A binder for this site on a bacterial PBS lyase had to cover exposed aromatic and aliphatic side chains while accommodating the arginines and glutamates among them. Burying nonpolar surface is generally favorable, but taking water away from a charged group is costly unless a partner replaces it.

Target sequence: MSAQVAYLGTTVPDWVRELSSSDPLQRRLGAYALGEIGPAATEAMSDLAAALQDPVAFVRVWAAAALARVAPSGGESVTVLIAELGNELAFVRSLAAWHLGRLGPAFPGIEQALIPLRQLAGDKDPSVRVEAALALGMLEGKGAPPPELKSLCT

Starting design, a two-helix minibinder of 63 residues: SEKEEFEKLYKESREKYLEALSKFEDAQYNKDLSEEEFKRAEKRYNYYHGQFTFIRVLWWLLN

The predicted pose of the binder on its target:
């Protein structure tokens, strides 16, 4: 066996095993770790794709983010993250917006997120509004800070 | 360099945010948490999310 790729001393197969844990925090940790490993964790692609259907919203978001980093050709990650921008929990909406911004302007299909993110910039939650603005800045290139961000800088 | 200092601040604020987020995620699921424990997790999440947001805004303005 060649040397295995690892994150925090735990290998890709072991993080894939965490993706199947009965504990949603362990499934989220597995998704996070596989995303941090990135393309070297290609063997986790099908398990991450299955996690897009997880009953727990933050697991779905972390799985989508991880899948995008592991296999950047898939539009499914963007679709799932866009759907989670409508989640009832503000922290989930913020997390989804953050991950969309992190994918970057060159990510396949990312343009589909622009209108949803502009709508999210009018969210009832102030933190969600700011996160949407930051994501738009990342995706549309640097320009003047959106109005939501100017109050933080004055 | 100033860039290196901002990268360090970014990484530190991201780490603290992710730690607070993880505890807040657990709090959403863990029905045995007291109201005080939930509010503490929520308060820490809001605080470190705010710090991470502020550092990212500064990074935007300086880069």
């Amino acid at each position: 066996m060649s040397a295995q790729v690892a994150y925090l001393g735990t290998t890709v197969p072991d993080w894939v095993r965490e993706l199947s844990s009965s504990d949603p925090l362990q499934r989220r940790l597995g998704a996070y770790a596989l995303g941090e490993i990135g393309p070297a964790a290609t063997e986790a692609m099908s398990d991450l794709a299955a996690a897009l259907q997880d009953p727990v919203a933050f697991v779905r978001v972390w799985a989508a983010a991880a899948l995008a980093r592991v296999a950047p050709s898939g539009g499914e990650s963007v679709t799932v993250l866009i759907a989670e921008l409508g989640n009832e929990l503000a922290f989930v909406r913020s997390l989804a917006a953050w991950h969309l911004g992190r994918l970057g302007p060159a990510f396949p299909g990312i343009e589909q997120a622009l209108i949803p993110l502009r709508q999210l910039a009018g969210d009832k939650d102030p933190s969600v509004r700011v996160e949407a603005a930051l994501a738009l800045g990342m995706l549309e290139g640097k320009g003047a800070p959106p109005p939501e961000l100017k109050s933080l800088c004055t | 360099s100033e860039k290196e200092e901002f990268e360090k601040l970014y990484k530190e604020s991201r780490e603290k945010y992710l730690e607070a987020l993880s505890k807040f995620e657990d709090a959403q699921y863990n029905k045995d948490l007291s109201e005080e424990e939930f509010k503490r997790a929520e308060k820490r999440y809001n605080y470190y999310h705010g710090q991470f947001t502020f550092i990212r805004v500064l990074w935007w303005l300086l880069n």

Nothing was measured: all structures and outcomes here came from computational prediction. Each mutant was made from the working design, meaning the best design up to that point. Edited residues belong to the binder, and their contact partners to the target.

## Mutant 1

In p.Leu21His + p.Glu25Pro + p.Phe52Leu + p.Val57Asn, both helices changed. Leu21 had touched target Phe91 and Leu95, Phe52 had touched Trp98, and Val57 had touched Leu149 and Cys153. Glu25 had lain against Phe58 and Phe91, with a salt bridge to Arg28 and a hydrogen bond to Trp62.

The mutant's predicted binding fell far short of the starting design's. It could not be placed reliably on the target. A helix-breaking proline and lost hydrophobic contacts were both plausible causes.

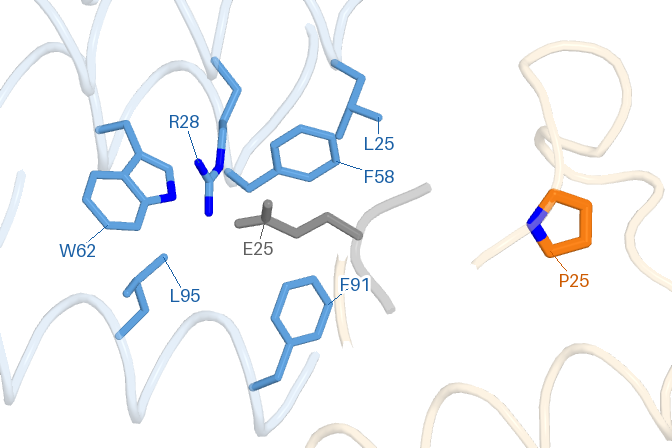
The p.Glu25Pro edit, overlaid on the earlier pose near target Arg28 and Trp62, with the old side chain gray, the new one orange and target residues blue. Only one of the repeated predictions is pictured each time, with dashes for its possible hydrogen bonds; the text goes by what most predictions agree on, which may be fewer bonds.

## Mutant 2

Before p.Leu61Gln + p.Leu62Phe, Leu61 rested on target Pro145 and Cys153, while Leu62 had no lasting partner. The modelled interaction was weakened. Gln61 kept only Cys153 and Phe62 found no stable contact, so losing nonpolar cover over Pro145 may have contributed.

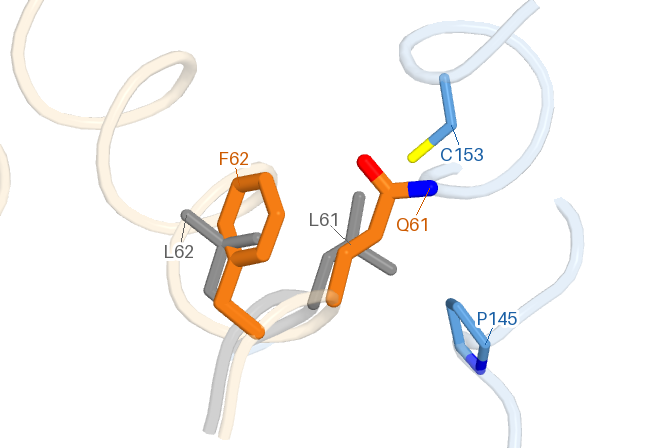
The p.Leu61Gln + p.Leu62Phe edits with target Pro145 and Cys153.

## Mutant 3

The edit p.Asn30Tyr replaced a loop residue that had no consistent target contact. Computationally, this binder bound less favorably than the working design. Tyr30 reached target Leu25, and binder Phe54 gained target Leu152, but these added contacts did not explain the decline.

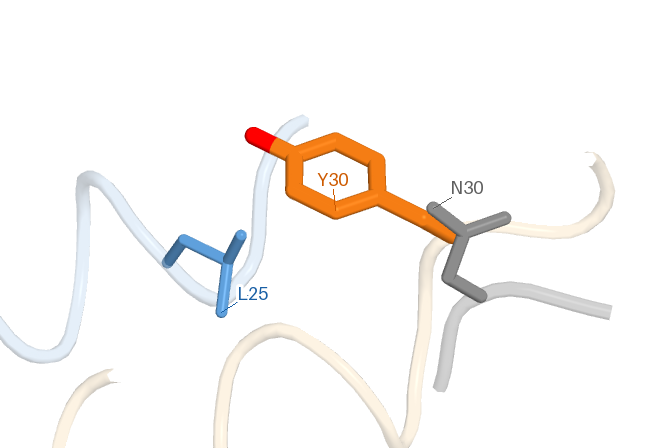
The p.Asn30Tyr edit beside target Leu25.

## Mutant 4

With p.Arg56Lys, lysine replaced an arginine that formed a salt bridge with target Glu131 and leaned on Leu134. Predicted affinity declined sharply. Lys56 kept both contacts, leaving the loss unexplained, although arginine's broad guanidinium group may offer hydrogen bonding and packing that an amine cannot.

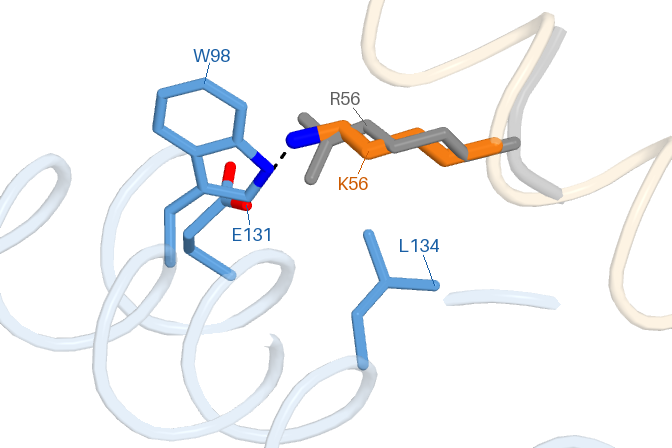
The p.Arg56Lys edit with target Trp98, Glu131 and Leu134.

## Mutant 5

The edits p.Phe24Leu + p.Glu25Ile + p.Asp26Asn + p.Thr53Ile changed residues whose target partners included, respectively, Phe91, the Arg28 and Trp62 pair, Leu25 and Val130. In predicted binding, the mutant greatly underperformed the working design. No dependable arrangement of the complex emerged. Isoleucine could not supply Glu25's polar bonds, one possible cause among the four changes.

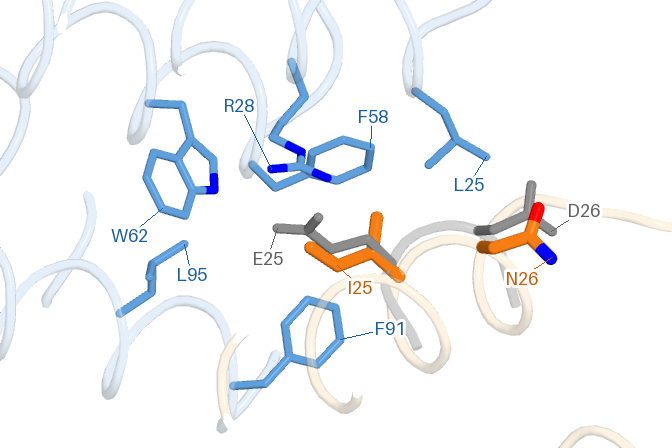
The p.Glu25Ile + p.Asp26Asn edits near target Leu25, Arg28 and Trp62.

## Mutant 6

On its own, p.Glu25Phe put an aromatic ring where glutamate had bonded to target Arg28 and Trp62, alongside Phe58 and Phe91. The computed interaction was greatly weakened, and the binder's placement became uncertain. Despite its aromatic surroundings, this spot apparently needed the carboxylate, lacked room for a ring, or both.

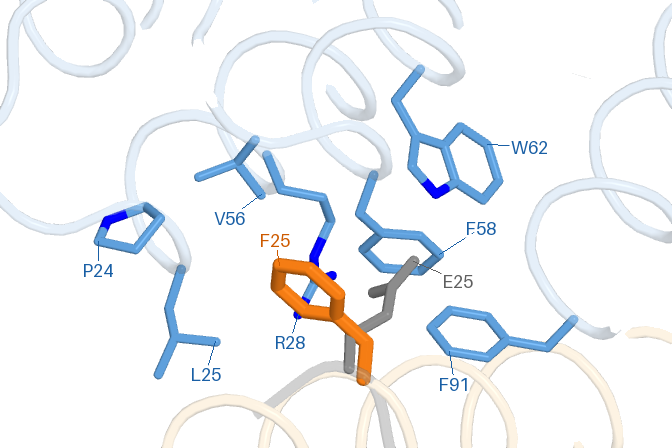
The p.Glu25Phe edit among target Arg28, Phe58, Trp62 and Phe91.

## Mutant 7

The edit p.Asp26Pro altered a first-helix residue lying against target Leu25. In the model, binding compared unfavorably with the working design. Pro26 only grazed target Phe58; binder Tyr29 lost target Pro24, while binder Trp60 gained target Lys142. Proline lacks a backbone amide hydrogen and may have distorted this end of the helix.

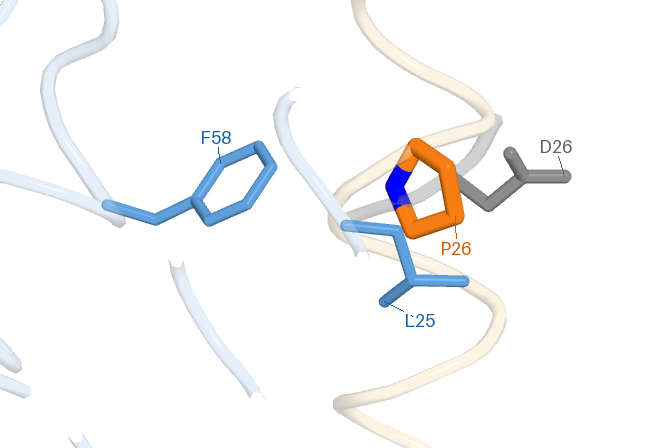
The p.Asp26Pro edit with target Leu25 and Phe58.

## Mutant 8

With p.Gln28Asn, an amide side chain touching target Phe91 became one methylene shorter. Predicted affinity improved, and this mutant became the working design. Asn28 still touched Phe91, so the contacts gave no clear reason; a shorter side chain may have had less freedom to lose on binding.

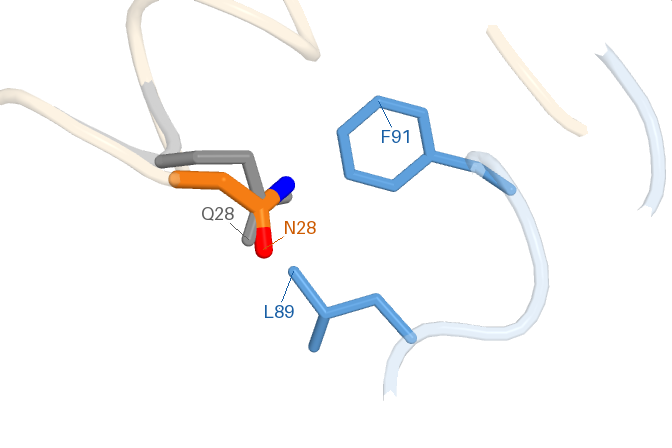
The p.Gln28Asn edit beside target Leu89 and Phe91.

## Mutant 9

The pair p.Asn28Gln + p.Phe52Tyr restored glutamine beside target Phe91 and added a hydroxyl to the ring resting on target Trp98. Predicted binding was far poorer than the working design's.

Both contacts persisted, and Tyr52 added a hydrogen bond to Trp98. However, binder Arg14 lost a salt bridge to target Glu36, and binder Tyr17 and Leu18 lost target Trp98 and Tyr32, respectively. Since the reversion only undid the previous gain, the hydroxyl probably added to the loss by disturbing its neighbors.

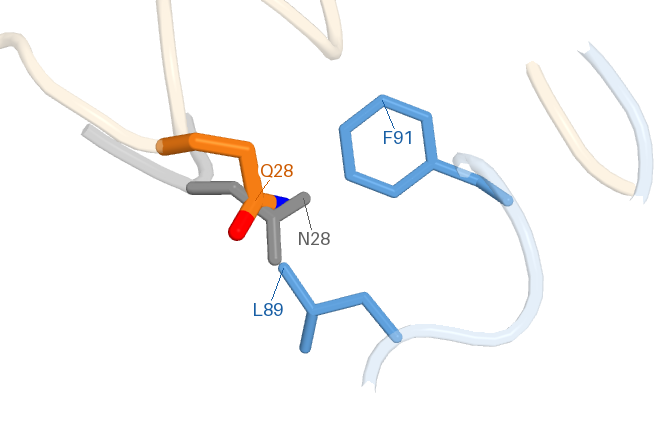
The p.Asn28Gln edit beside target Leu89 and Phe91.

## Mutant 10

Four aromatic residues changed in p.Phe24Tyr + p.Tyr29Lys + p.Tyr45Trp + p.Phe52Trp. Phe24 and Tyr45 had met target Phe91, Tyr29 had met Pro24 and Val56, and Phe52 had met Trp98. The predicted interaction was much weakened, with no trustworthy binding geometry. Larger rings may have crowded the interface, or lysine may have suited its nonpolar neighbors poorly.

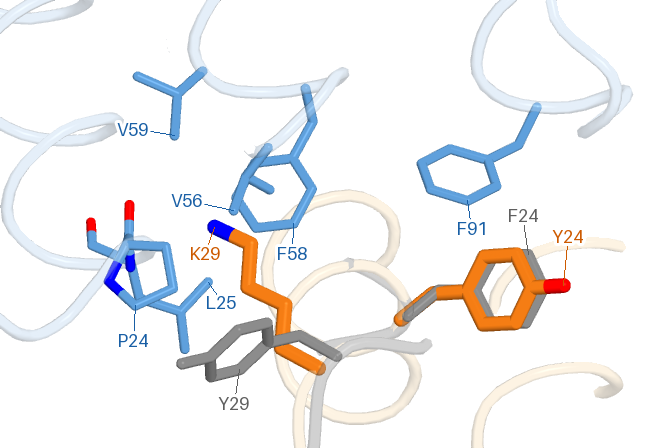
The p.Phe24Tyr + p.Tyr29Lys edits, overlaid on the earlier pose near target Pro24, Val56 and Phe91.

## Mutant 11

The edit p.His49Thr removed a histidine that lay against target Glu131 and hydrogen-bonded to it. Computationally, the mutant bound less well than the working design. Thr49 made no lasting contact, probably being too short to reach, and binder Leu18 and Thr53 lost target Tyr32 and Val130, respectively.

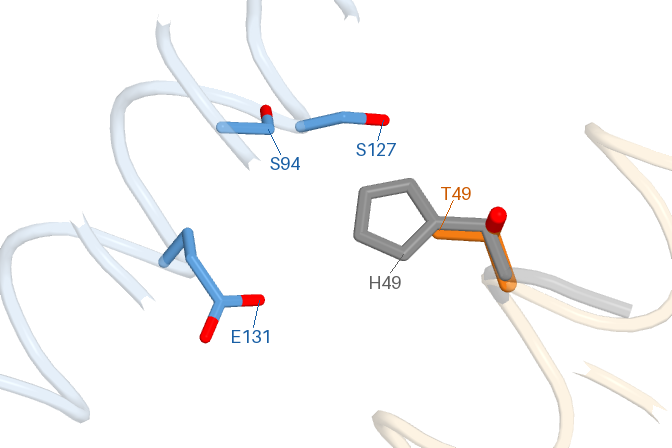
The p.His49Thr edit with target Ser94, Ser127 and Glu131.

## Mutant 12

In p.Glu25Thr + p.Asp26Phe, two acids were replaced, the first bonded to target Arg28 and Trp62 and the second touching Leu25. Expected affinity dropped steeply, and the model could not settle where the binder sat. This fitted a need for Glu25, though Phe26 may also have contributed.

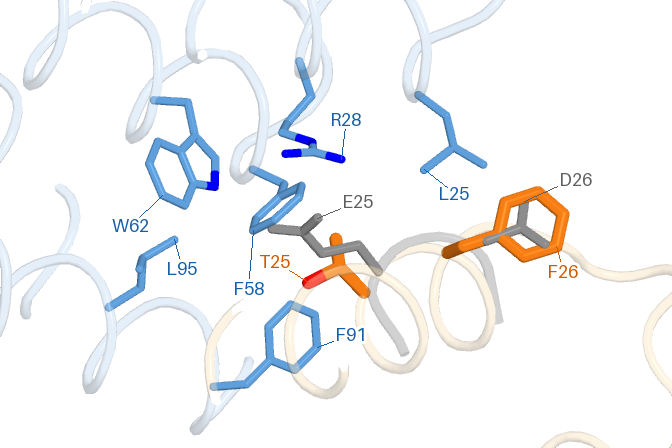
The p.Glu25Thr + p.Asp26Phe edits near target Leu25, Arg28 and Trp62.

## Mutant 13

Before p.Asp26Ala + p.Val57Ile, Asp26 contacted target Leu25, and Val57 contacted Leu149 and Cys153. The mutant outperformed the working design in predicted binding, and both edits were carried forward.

Ala26 kept Leu25, whereas Ile57 only brushed target Val130 and Leu134. Binder Leu18 and Tyr29 lost target Tyr32 and Val56, respectively, so the contacts did not account for the gain. Alanine favors helices and may have suited Leu25 better than a charge did, but neither edit was tested alone.

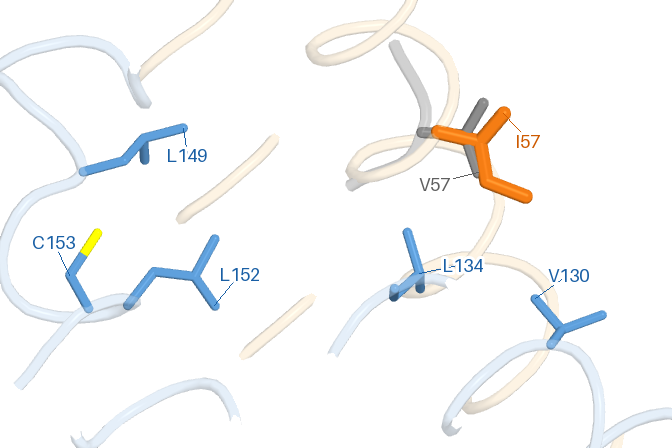
The p.Val57Ile edit with target Val130, Leu134, Leu149 and Cys153.

## Mutant 14

Of the residues changed by p.Glu7Asp + p.Leu18Val + p.Phe52Val + p.Asn63Met, Leu18 and Phe52 had both touched target Trp98, and Leu18 also Trp62. The other two had no stable partners. The modelled interaction was severely weakened.

Val18 touched only target Tyr32, and the other new residues made no lasting contact. Binder Arg14 gained Trp98, and binder Trp60 hydrogen-bonded to the target Gly143 backbone. The valines were probably too short to cover the tryptophans.

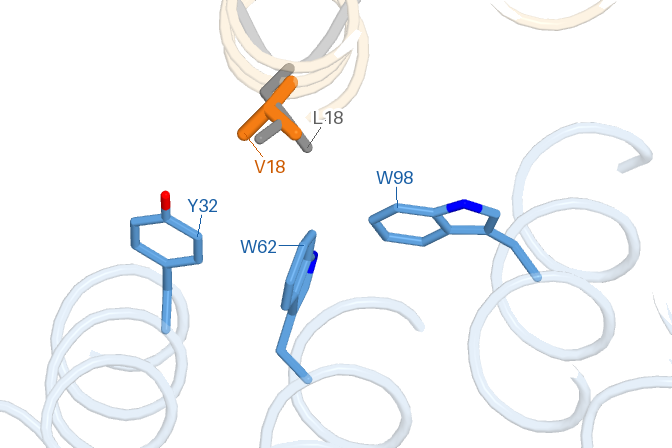
The p.Leu18Val edit with target Tyr32, Trp62 and Trp98.

## Mutant 15

The set p.Glu7Lys + p.Arg14Asn + p.Tyr17His + p.Phe52Leu changed the noncontacting Glu7, the Arg14 that paired with target Glu36 near Arg102, and two rings lying on target Trp98. Computed binding was far less favorable than the working design's.

His17 kept Trp98, but Asn14 and Leu52 only skimmed it, and binder His49 lost its packing against target Glu131. The missing salt bridge and thinner cover over Trp98 were likely contributors.

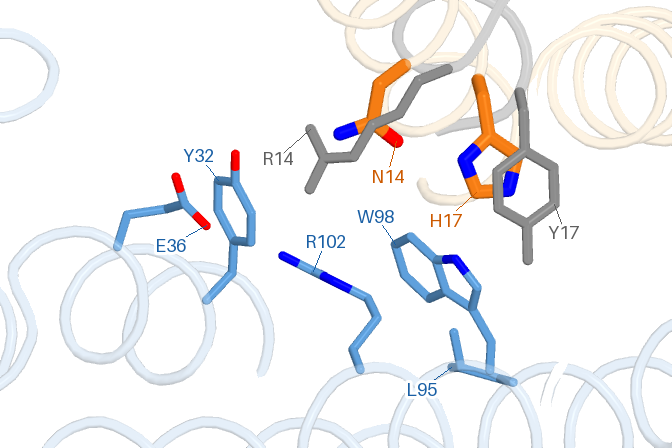
The p.Arg14Asn + p.Tyr17His edits near target Glu36, Trp98 and Arg102.

## Mutant 16

Before p.Ser22Phe + p.Thr53Leu + p.Ile55Val + p.Trp60Phe, Ser22 scarcely reached target Arg28, Thr53 touched Val130, and Ile55 had no regular partner. Trp60 lay across Gly137, Met138, Ala144 and Pro145. Predicted affinity improved, and all four edits entered the working design.

Phe22 covered target Arg28, Tyr32 and Trp62, and Leu53 spanned Ser127, Val130 and Glu131. Phe60 sat on Gly137 and Gly143, while Val55 stayed unengaged. Binder Leu18 regained target Tyr32, and binder Arg56 gained target Trp98. Fuller packing at positions 22 and 53 plausibly helped, though no edit was isolated.

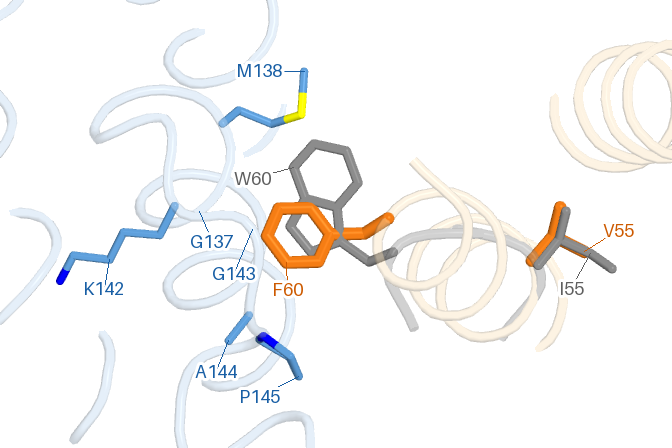
The p.Ile55Val + p.Trp60Phe edits with target Gly137, Met138, Gly143 and Pro145.

## Mutant 17

The edits p.Leu18Phe + p.Leu21Ile + p.Arg56Lys + p.Phe60Leu all fell at the interface. Leu18 had contacted target Tyr32, Trp62 and Trp98; Leu21 had met Phe91 and Leu95; Arg56 had engaged Trp98, Glu131 and Leu134; and Phe60 had covered Gly137 and Gly143. Predicted binding fell far below the working design's.

The first three positions kept their partners, while Leu60 shifted to target Leu134 and Met138. Binder Arg14 traded its Glu36 salt bridge for contact with Trp98, binder His49 lost packing against Glu131, and binder Phe22 gained a backbone hydrogen bond with Arg28. Lys56 was a likely contributor, given its effect alone in mutant 4.

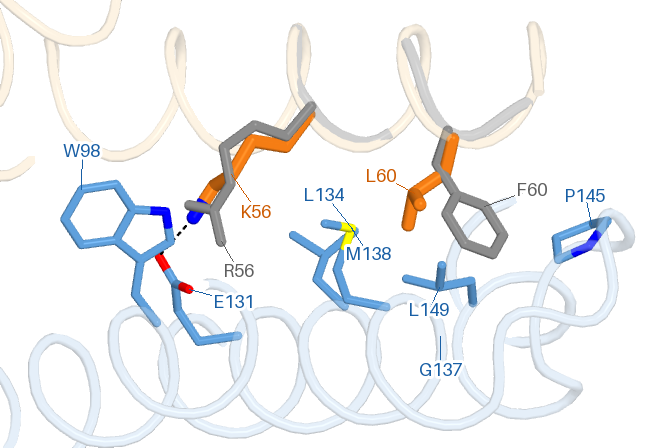
The p.Arg56Lys + p.Phe60Leu edits with target Trp98, Glu131, Leu134 and Met138.

## Final design

Mutant 16 was the best overall, with far better predicted binding than the start. It carried p.Ser22Phe + p.Asp26Ala + p.Gln28Asn + p.Thr53Leu + p.Ile55Val + p.Val57Ile + p.Trp60Phe.

Final sequence: SEKEEFEKLYKESREKYLEALFKFEAANYNKDLSEEEFKRAEKRYNYYHGQFLFVRILWFLLN

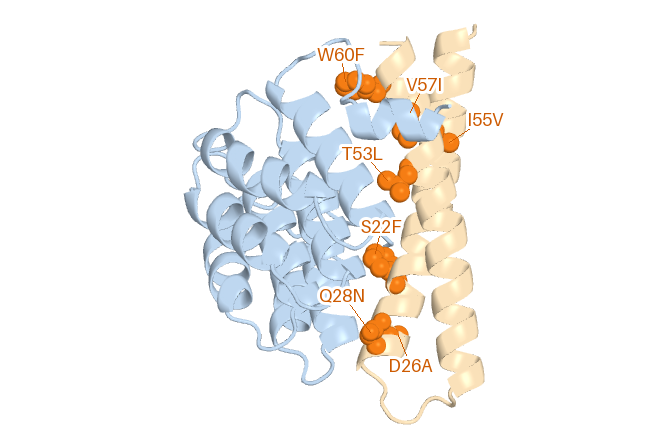
The final complex, with the target pale blue, the binder pale orange and side chains that differ from the start as orange spheres.

## What the predictions favored

The predictions favored specific polar side chains within a broad hydrophobic face. Single edits supported binder Glu25 opposite target Arg28 and Trp62, binder His49 and Arg56 opposite target Glu131, and asparagine over glutamine at binder position 28.

Evidence for the hydrophobic face came from combined edits and was less direct. The best design covered target Trp98 with binder Tyr17, Leu18 and Phe52, and target Phe91 with binder Leu21, Phe24 and Tyr45. It also had large nonpolar residues at 22 and 53, alanine at 26 and an aromatic ring at 60, and it paired binder Arg14 with target Glu36.

The predictions argued against replacing binder Glu25, putting proline in the first helix, shortening His49 or using lysine at 56. Every mutant that altered binder Phe52 also fared much worse, although each carried other edits. Neither a conserved charge nor an added contact guaranteed that predicted binding would hold.